# Designing a minibinder against an SRPBCC family protein

The site on this Myxococcota SRPBCC family protein poses a mixed chemical problem. Leucine, isoleucine, valine and phenylalanine side chains lie close to lysines and arginines, so a binder must cover nonpolar surface while accommodating positive charge.

Target sequence: MRRCDISLELDCPPERFWQLYFDADFNRETFVDALGWEPPTILEFRSDEREIVRNLSARPRLDIPGKVAKLIGEQLGYREWGRFDRGRSEFVFRHRTNIFGERMKMSGRSSGEPLGEARMRWRTKIDIECSILGVGRLLERTVEQNIEKSYPVCARYWNRWLAAHPNAKSAS

Starting binder, 74 residues: SLEDAFEEGETGEEIVELVRELVENKSGMSAEDMVDMLMFLLLLGSSPEQPPDQRFDDDQIDYLIDVLEAYEAQ

Co-folded model of the target and the binder:
Amino acid sequence: MRRCDISLELDCPPERFWQLYFDADFNRETFVDALGWEPPTILEFRSDEREIVRNLSARPRLDIPGKVAKLIGEQLGYREWGRFDRGRSEFVFRHRTNIFGERMKMSGRSSGEPLGEARMRWRTKIDIECSILGVGRLLERTVEQNIEKSYPVCARYWNRWLAAHPNAKSAS
Amino acid sequence: SLEDAFEEGETGEEIVELVRELVENKSGMSAEDMVDMLMFLLLLGSSPEQPPDQRFDDDQIDYLIDVLEAYEAQ
Repeated sequence: MRRCDISLELDCPPERFWQLYFDADFNRETFVDALGWEPPTILEFRSDEREIVRNLSARPRLDIPGKVAKLIGEQLGYREWGRFDRGRSEFVFRHRTNIFGERMKMSGRSSGEPLGEARMRWRTKIDIECSILGVGRLLERTVEQNIEKSYPVCARYWNRWLAAHPNAKSAS
Repeated sequence: SLEDAFEEGETGEEIVELVRELVENKSGMSAEDMVDMLMFLLLLGSSPEQPPDQRFDDDQIDYLIDVLEAYEAQ
């Protein structure tokens, strides 16, 4: 098992961040425009005064040789099951890759700590466990490296977006 | 092991040779385990994000695909 702990600063308070994070259009822009992936598919979305439940599927666009891409076919990507607890201001999630199923387990939690009134620290802790024979530790390391690379990309995109949309959401 | 080879900076050719040894020595891995392992190796070793000396060339990719497909046919 490998554990990841990543902290990034965002140019919005936590309440505004979570509103954007769970907005379907903003979520789509993050995957497509920040990461360069396929648009995600929202499989379930439910929101009430206590929580947000969101399940989605995501598919990266990989720069790999065509014969490898053809071999993988429709198995590229993963599902996410997530729950945001409004009282705790904490997002808990797990992933399952389409290829490896139960042989790879990924789970995490994200929170936002206010840094004054206009900024926050976005912190995510992720556990990665792979039981694929012969390559399990290597897969865990590879996933950790991808997280350490992609999360800053998202944060930079979000901060550019926030600077370009000062009135995107009404602050309370 | 394959994990140790990558961590020690072994080349793509050296890593493929370890796969060849696993196949020839009938490692005791199930067909499903071999397919999972080979699928990951193909994704990793064909990625432009890997150091060039740890990437697989066209012949190495063809070999790994052939092995994977042979196990899928079992």

All structures and binding outcomes here are computer predictions rather than measurements. Each variant is made from, and compared with, the best design so far, called the reference. Replacements are always in the binder, and target residues are labeled as such.

## The central helix and N-terminal loop

The combination F6S, E32N and L43V makes no appreciable difference to predicted complex formation. In the binder's N-terminal loop, serine gives up the packing of F6 against target L138, which binder E10 now touches. On the central helix, V43 keeps target I72 and adds target L76, while position 32 only grazes target R103 with either side chain. These losses and gains may offset one another, and the starting design remains the reference.

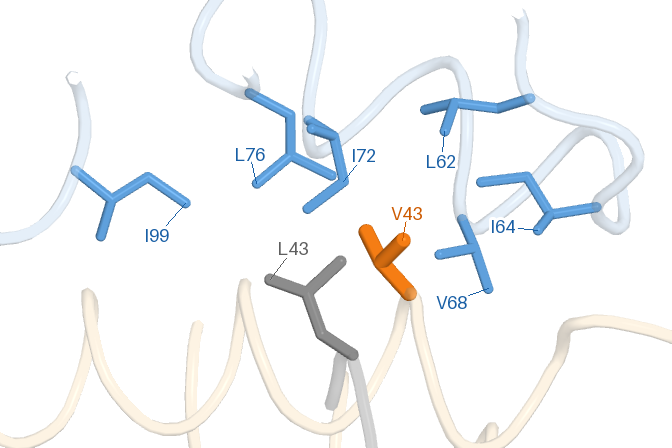
L43V, with the old side chain in gray, the new one in orange and target residues including V68, I72 and L76 in blue. Each close-up shows one of several predicted models, with close polar atoms joined by dashes; only those that persist from model to model count as bonds in the text.

The modeled complex suggests that D4E leaves binding essentially unchanged. The longer glutamate keeps the negative charge but loses the salt bridge to target R137, so this ion pair appears dispensable. The replacement is not kept.

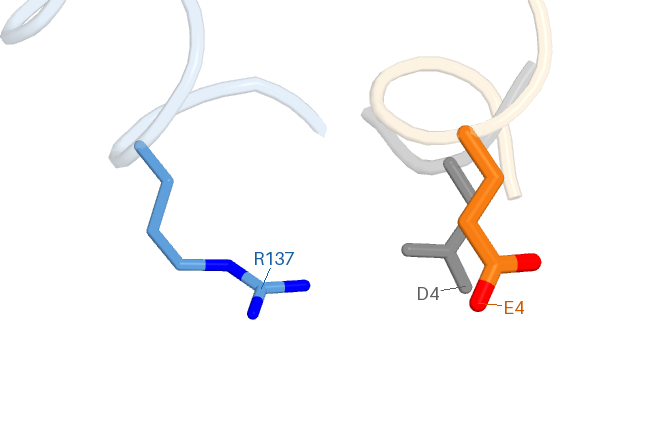
D4E beside target R137.

The E3Q, M37I and F40W form of the binder is predicted to grip the target far less tightly. Neutral Q3 loses the salt bridge to target R137 and hydrogen bonds to the backbone of target V135, G136 and R137. I37 still meets target V135. The bulkier W40 retains target F100, L138 and L139 but loses target V135 and T142. Poorer ring fit is a plausible cause, although no replacement is isolated, and all three are discarded.

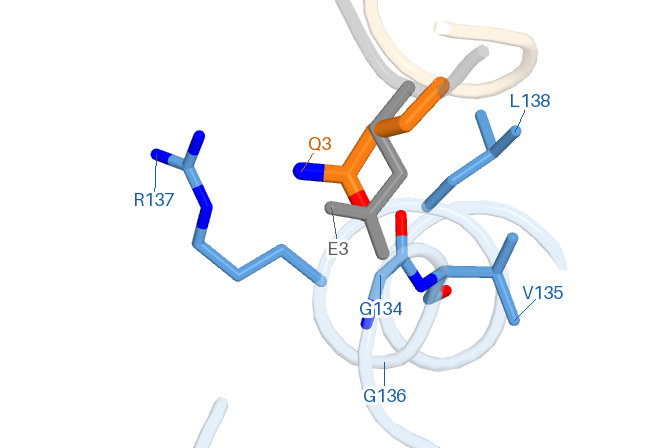
E3Q with the target segment from G134 to L138.

For D36L, the predicted consequence for complex formation is a gain. On the central helix, aspartate forms a salt bridge with target R103 but also lies against the nonpolar target residues F100 and I132. Leucine gives up the bridge, packs against all three and reaches target I99. Removing a partly buried charge probably outweighs the lost ion pair. This variant becomes the reference.

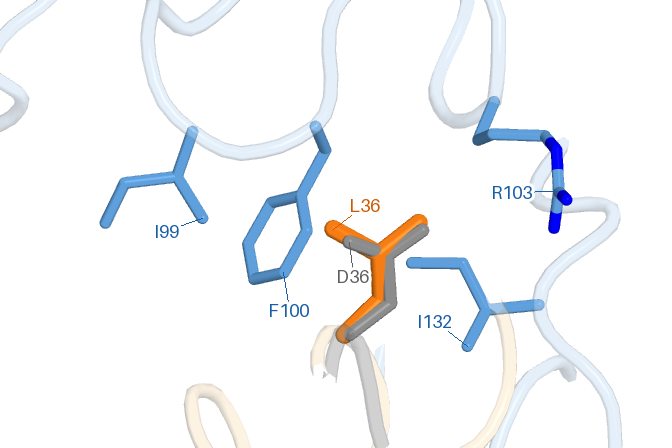
D36L among target I99, F100, R103 and I132.

## Around target V135 and L138

Modeling indicates that E13K, L18A and L44Y together loosen binding. Position 44, on the central helix, touches target L138 as either leucine or tyrosine. Positions 13 and 18, on the first helix, make no lasting target contact before or after, while binder L36 loses target I132. The contacts offer no clear cause, and the reference stands.

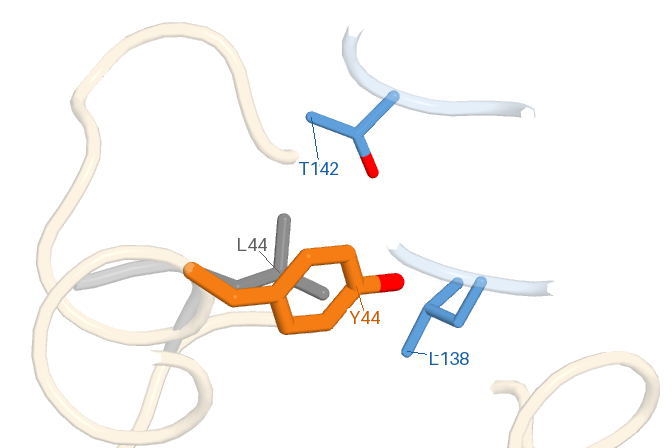
L44Y near target L138 and T142.

With L44Y alone, the binder is expected to hold the target about as tightly as the reference does. Tyrosine preserves the packing against target L138 and is not adopted here. The preceding loss therefore seems to involve E13K or L18A, perhaps through weaker support of the binder's own fold.

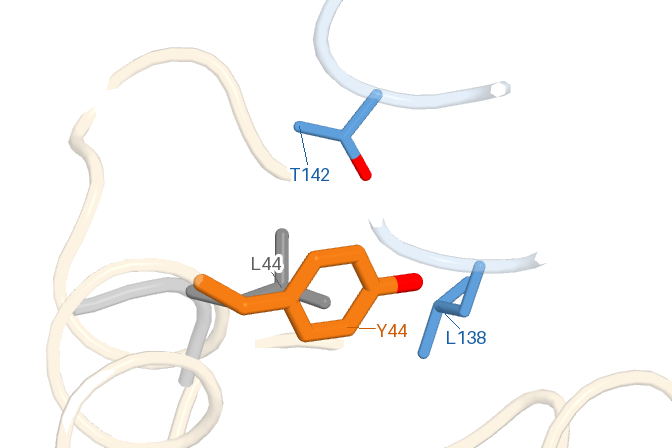
L44Y as a single replacement, with target L138 and T142.

M37Q brings a large loss in predicted complex formation. Methionine on the central helix rests against target V135. Glutamine keeps that contact, adds target L133 and G134, and hydrogen bonds to the backbone of target L133, while the salt bridge from binder E49 to target K149 disappears. One hydrogen bond probably cannot repay the cost of stripping water from an amide in these nonpolar surroundings. Methionine stays.

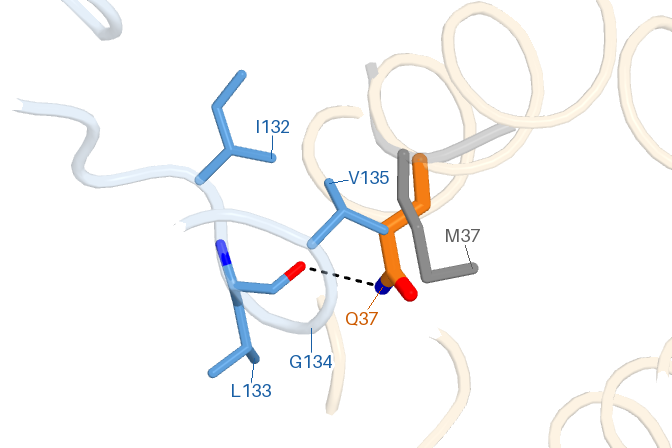
M37Q beside the target loop from I132 to V135.

The modeled complex suggests that L22I, M29I, L44Y and E72M jointly tighten binding. Position 22 in the first helix stays clear of the target, loop residue I29 keeps target L133, and Y44 keeps target L138. On the third helix, M72 brushes target L71, where glutamate had no lasting contact. Binder F6 shifts from target L138 to target G134 and V135, but it also does so with L44Y alone, so the contacts do not explain the gain. All four replacements enter the reference.

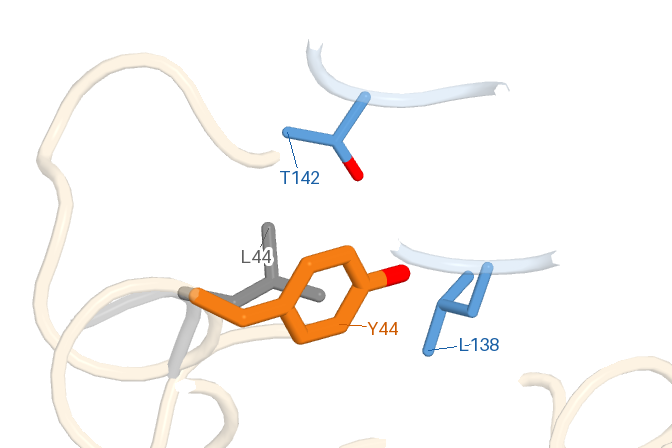
L44Y in the four-replacement variant, with target L138 and T142.

## The binder loops and neighboring helix positions

The D4P, E7F, E49Y and E69M form is predicted to grip less tightly. Loop residues D4 and E7 lose salt bridges to target R137, and E49 loses its bridge to target K149. P4 and F7 instead lie against target L133 and V135, respectively, and both form backbone hydrogen bonds with target G134. Position 69 still only skims target L71. Removing four acidic groups may weaken attraction to this basic site, and the variant is dropped.

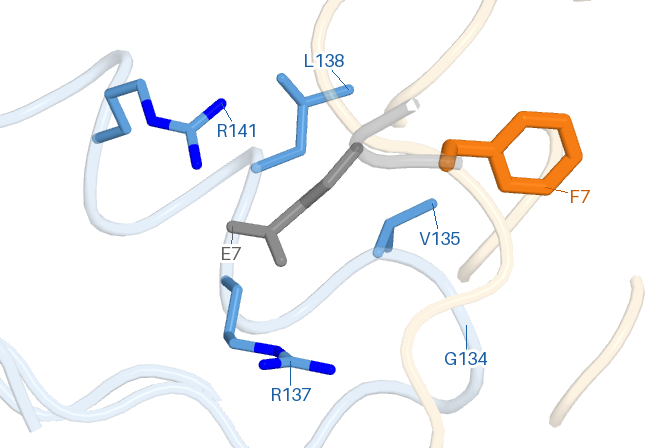
E7F with target G134, V135, R137, L138 and R141.

S47N has no clear effect on computed complex formation. Both small polar residues make only glancing contact with target I64 from the loop after the central helix. The reference is unchanged.

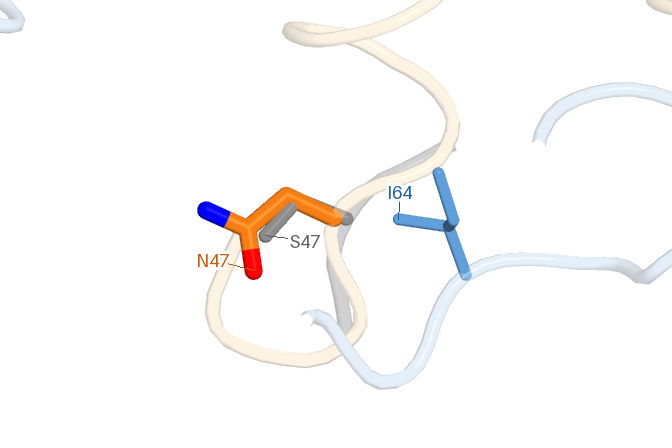
S47N near target I64.

In the model, L2D, F6Y and F40M together loosen binding sharply. Position 2 loses target G134, and position 6 loses target G134 and V135. M40 keeps most partners of the phenylalanine but not target F100. Loss of that aromatic pairing, release of the N-terminal loop, or both could be responsible. None of the replacements is kept.

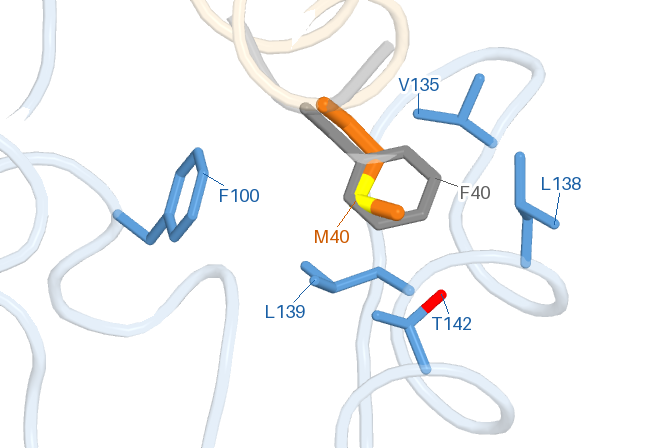
F40M among target F100, V135, L138, L139 and T142.

The binder carrying E10L, K26R and S47N is predicted to grip more tightly. None of these loop residues makes a lasting target contact, and position 47 loses its faint touch on target I64. The N-terminal loop rearranges, however: binder F6 gains a backbone hydrogen bond with target G134, binder E8 pairs with target R141, and binder E3 loses contacts. The benefit may thus be indirect and cannot be assigned to one replacement. This variant becomes the reference.

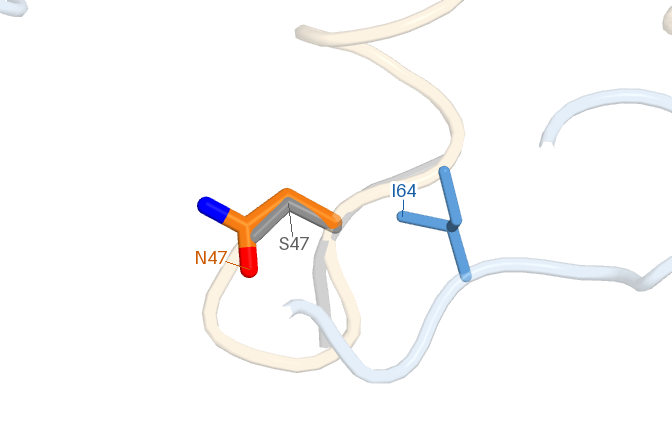
S47N in the three-replacement variant, with target I64.

## The charged rim and adjacent nonpolar surface

Y44L, I65S and E69V together make little difference to predicted complex formation. L44 maintains the contact with target L138. On the third helix, S65 keeps target K67 but loses target L71, against which V69 now packs. A salt bridge to target K67 also passes from binder D58 to D66. Neighbors apparently compensate for one another, and the reference is retained.

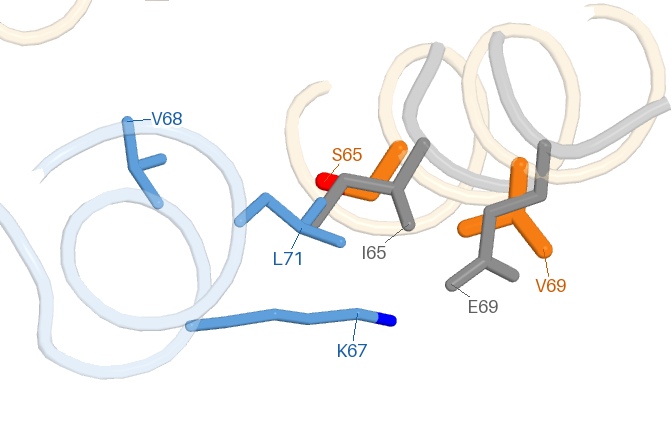
I65S and E69V with target K67, V68 and L71.

The modeled complex suggests that E8S leaves binding about the same. Serine loses both the salt bridge to target R141 and a hydrogen bond to target Q145, while binder E3 regains packing against target G134 and R137. The loop seems to have several comparable arrangements. E8 stays in the reference.

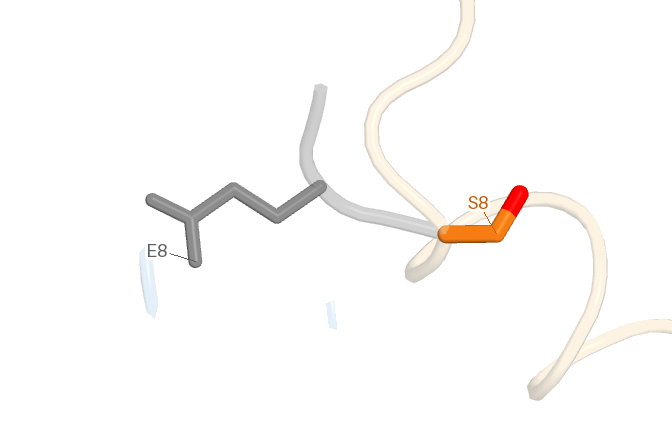
E8S, with the old binder laid onto the new pose and no target residue close enough to draw.

The L41Q form is expected to hold the target less tightly. Glutamine still touches target V135 from the central helix, but neighboring binder F40 loses target T142. As at position 37, a polar amide appears to be a poor partner for this valine, and leucine is retained.

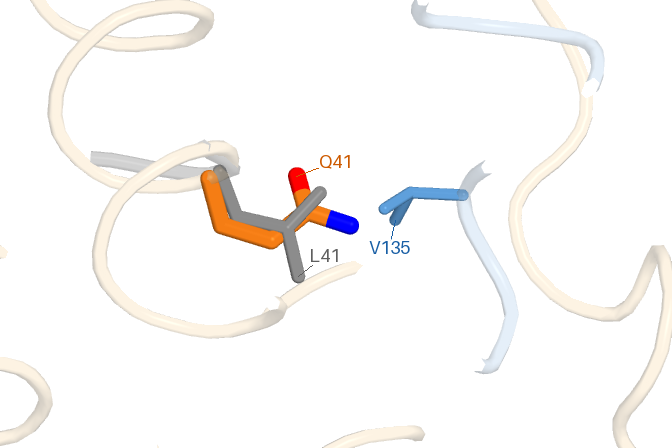
L41Q beside target V135.

For E3L, S46E, I65R and M72W, the predicted result is a large loss in complex formation. Where E3 only grazed target G134, L3 meets target S131 and forms backbone hydrogen bonds with target G136 and R137. E46 keeps target P65 but loses target I64, and position 72 remains marginal at target L71. R65 still touches that leucine but places positive charge close to target K67. This repulsion, or a carboxylate at position 46 beside nonpolar surface, may contribute, but neither is isolated. The variant is discarded.

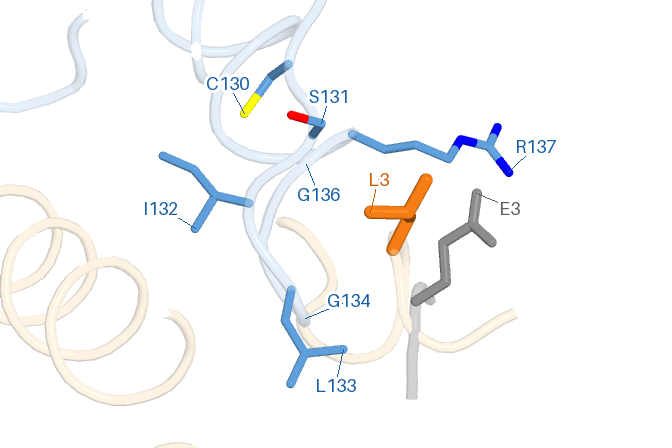
E3L with target residues including S131, G134, G136 and R137.

## The whole interface

The best design carries E10L, L22I, K26R, M29I, D36L, L44Y, S47N and E72M. Its predicted binding is far better than that of the starting design, and its interface is modeled with confidence.

Final sequence: SLEDAFEEGLTGEEIVELVREIVENRSGISAEDMVLMLMFLLLYGSNPEQPPDQRFDDDQIDYLIDVLEAYMAQ

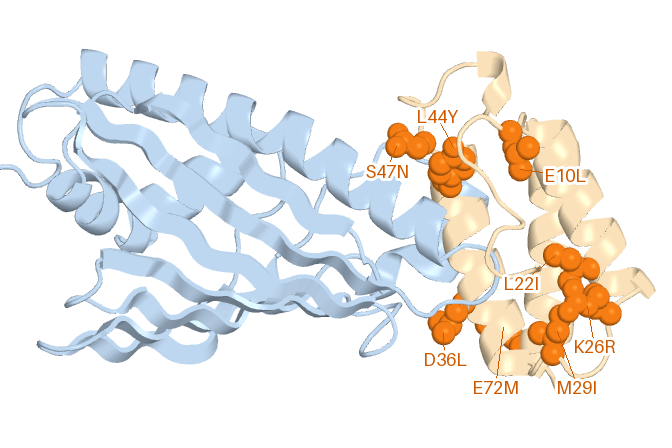
The whole final complex, with the target in pale blue, the binder in pale orange and side chains that differ from the start as orange spheres.

The predictions favor a nonpolar face on the binder's central helix. Single replacements give the firmest evidence: leucine over aspartate at position 36, beside target I132 and R103, and methionine at 37 and leucine at 41 over glutamine, both against target V135. Phenylalanine at 40, spanning target F100, V135, L138, L139 and T142, appears worth keeping, although its alternatives are tested only in combination. Position 44 accepts leucine or tyrosine.

Around this face, the predictions favor keeping acidic residues near target K67, R137 and K149, although individual salt bridges from binder positions 4 and 8 appear dispensable. They argue tentatively against removing several of these acids at once or placing positive charge beside target K67, and most clearly against polar amides at positions 37 and 41, even when these add contacts.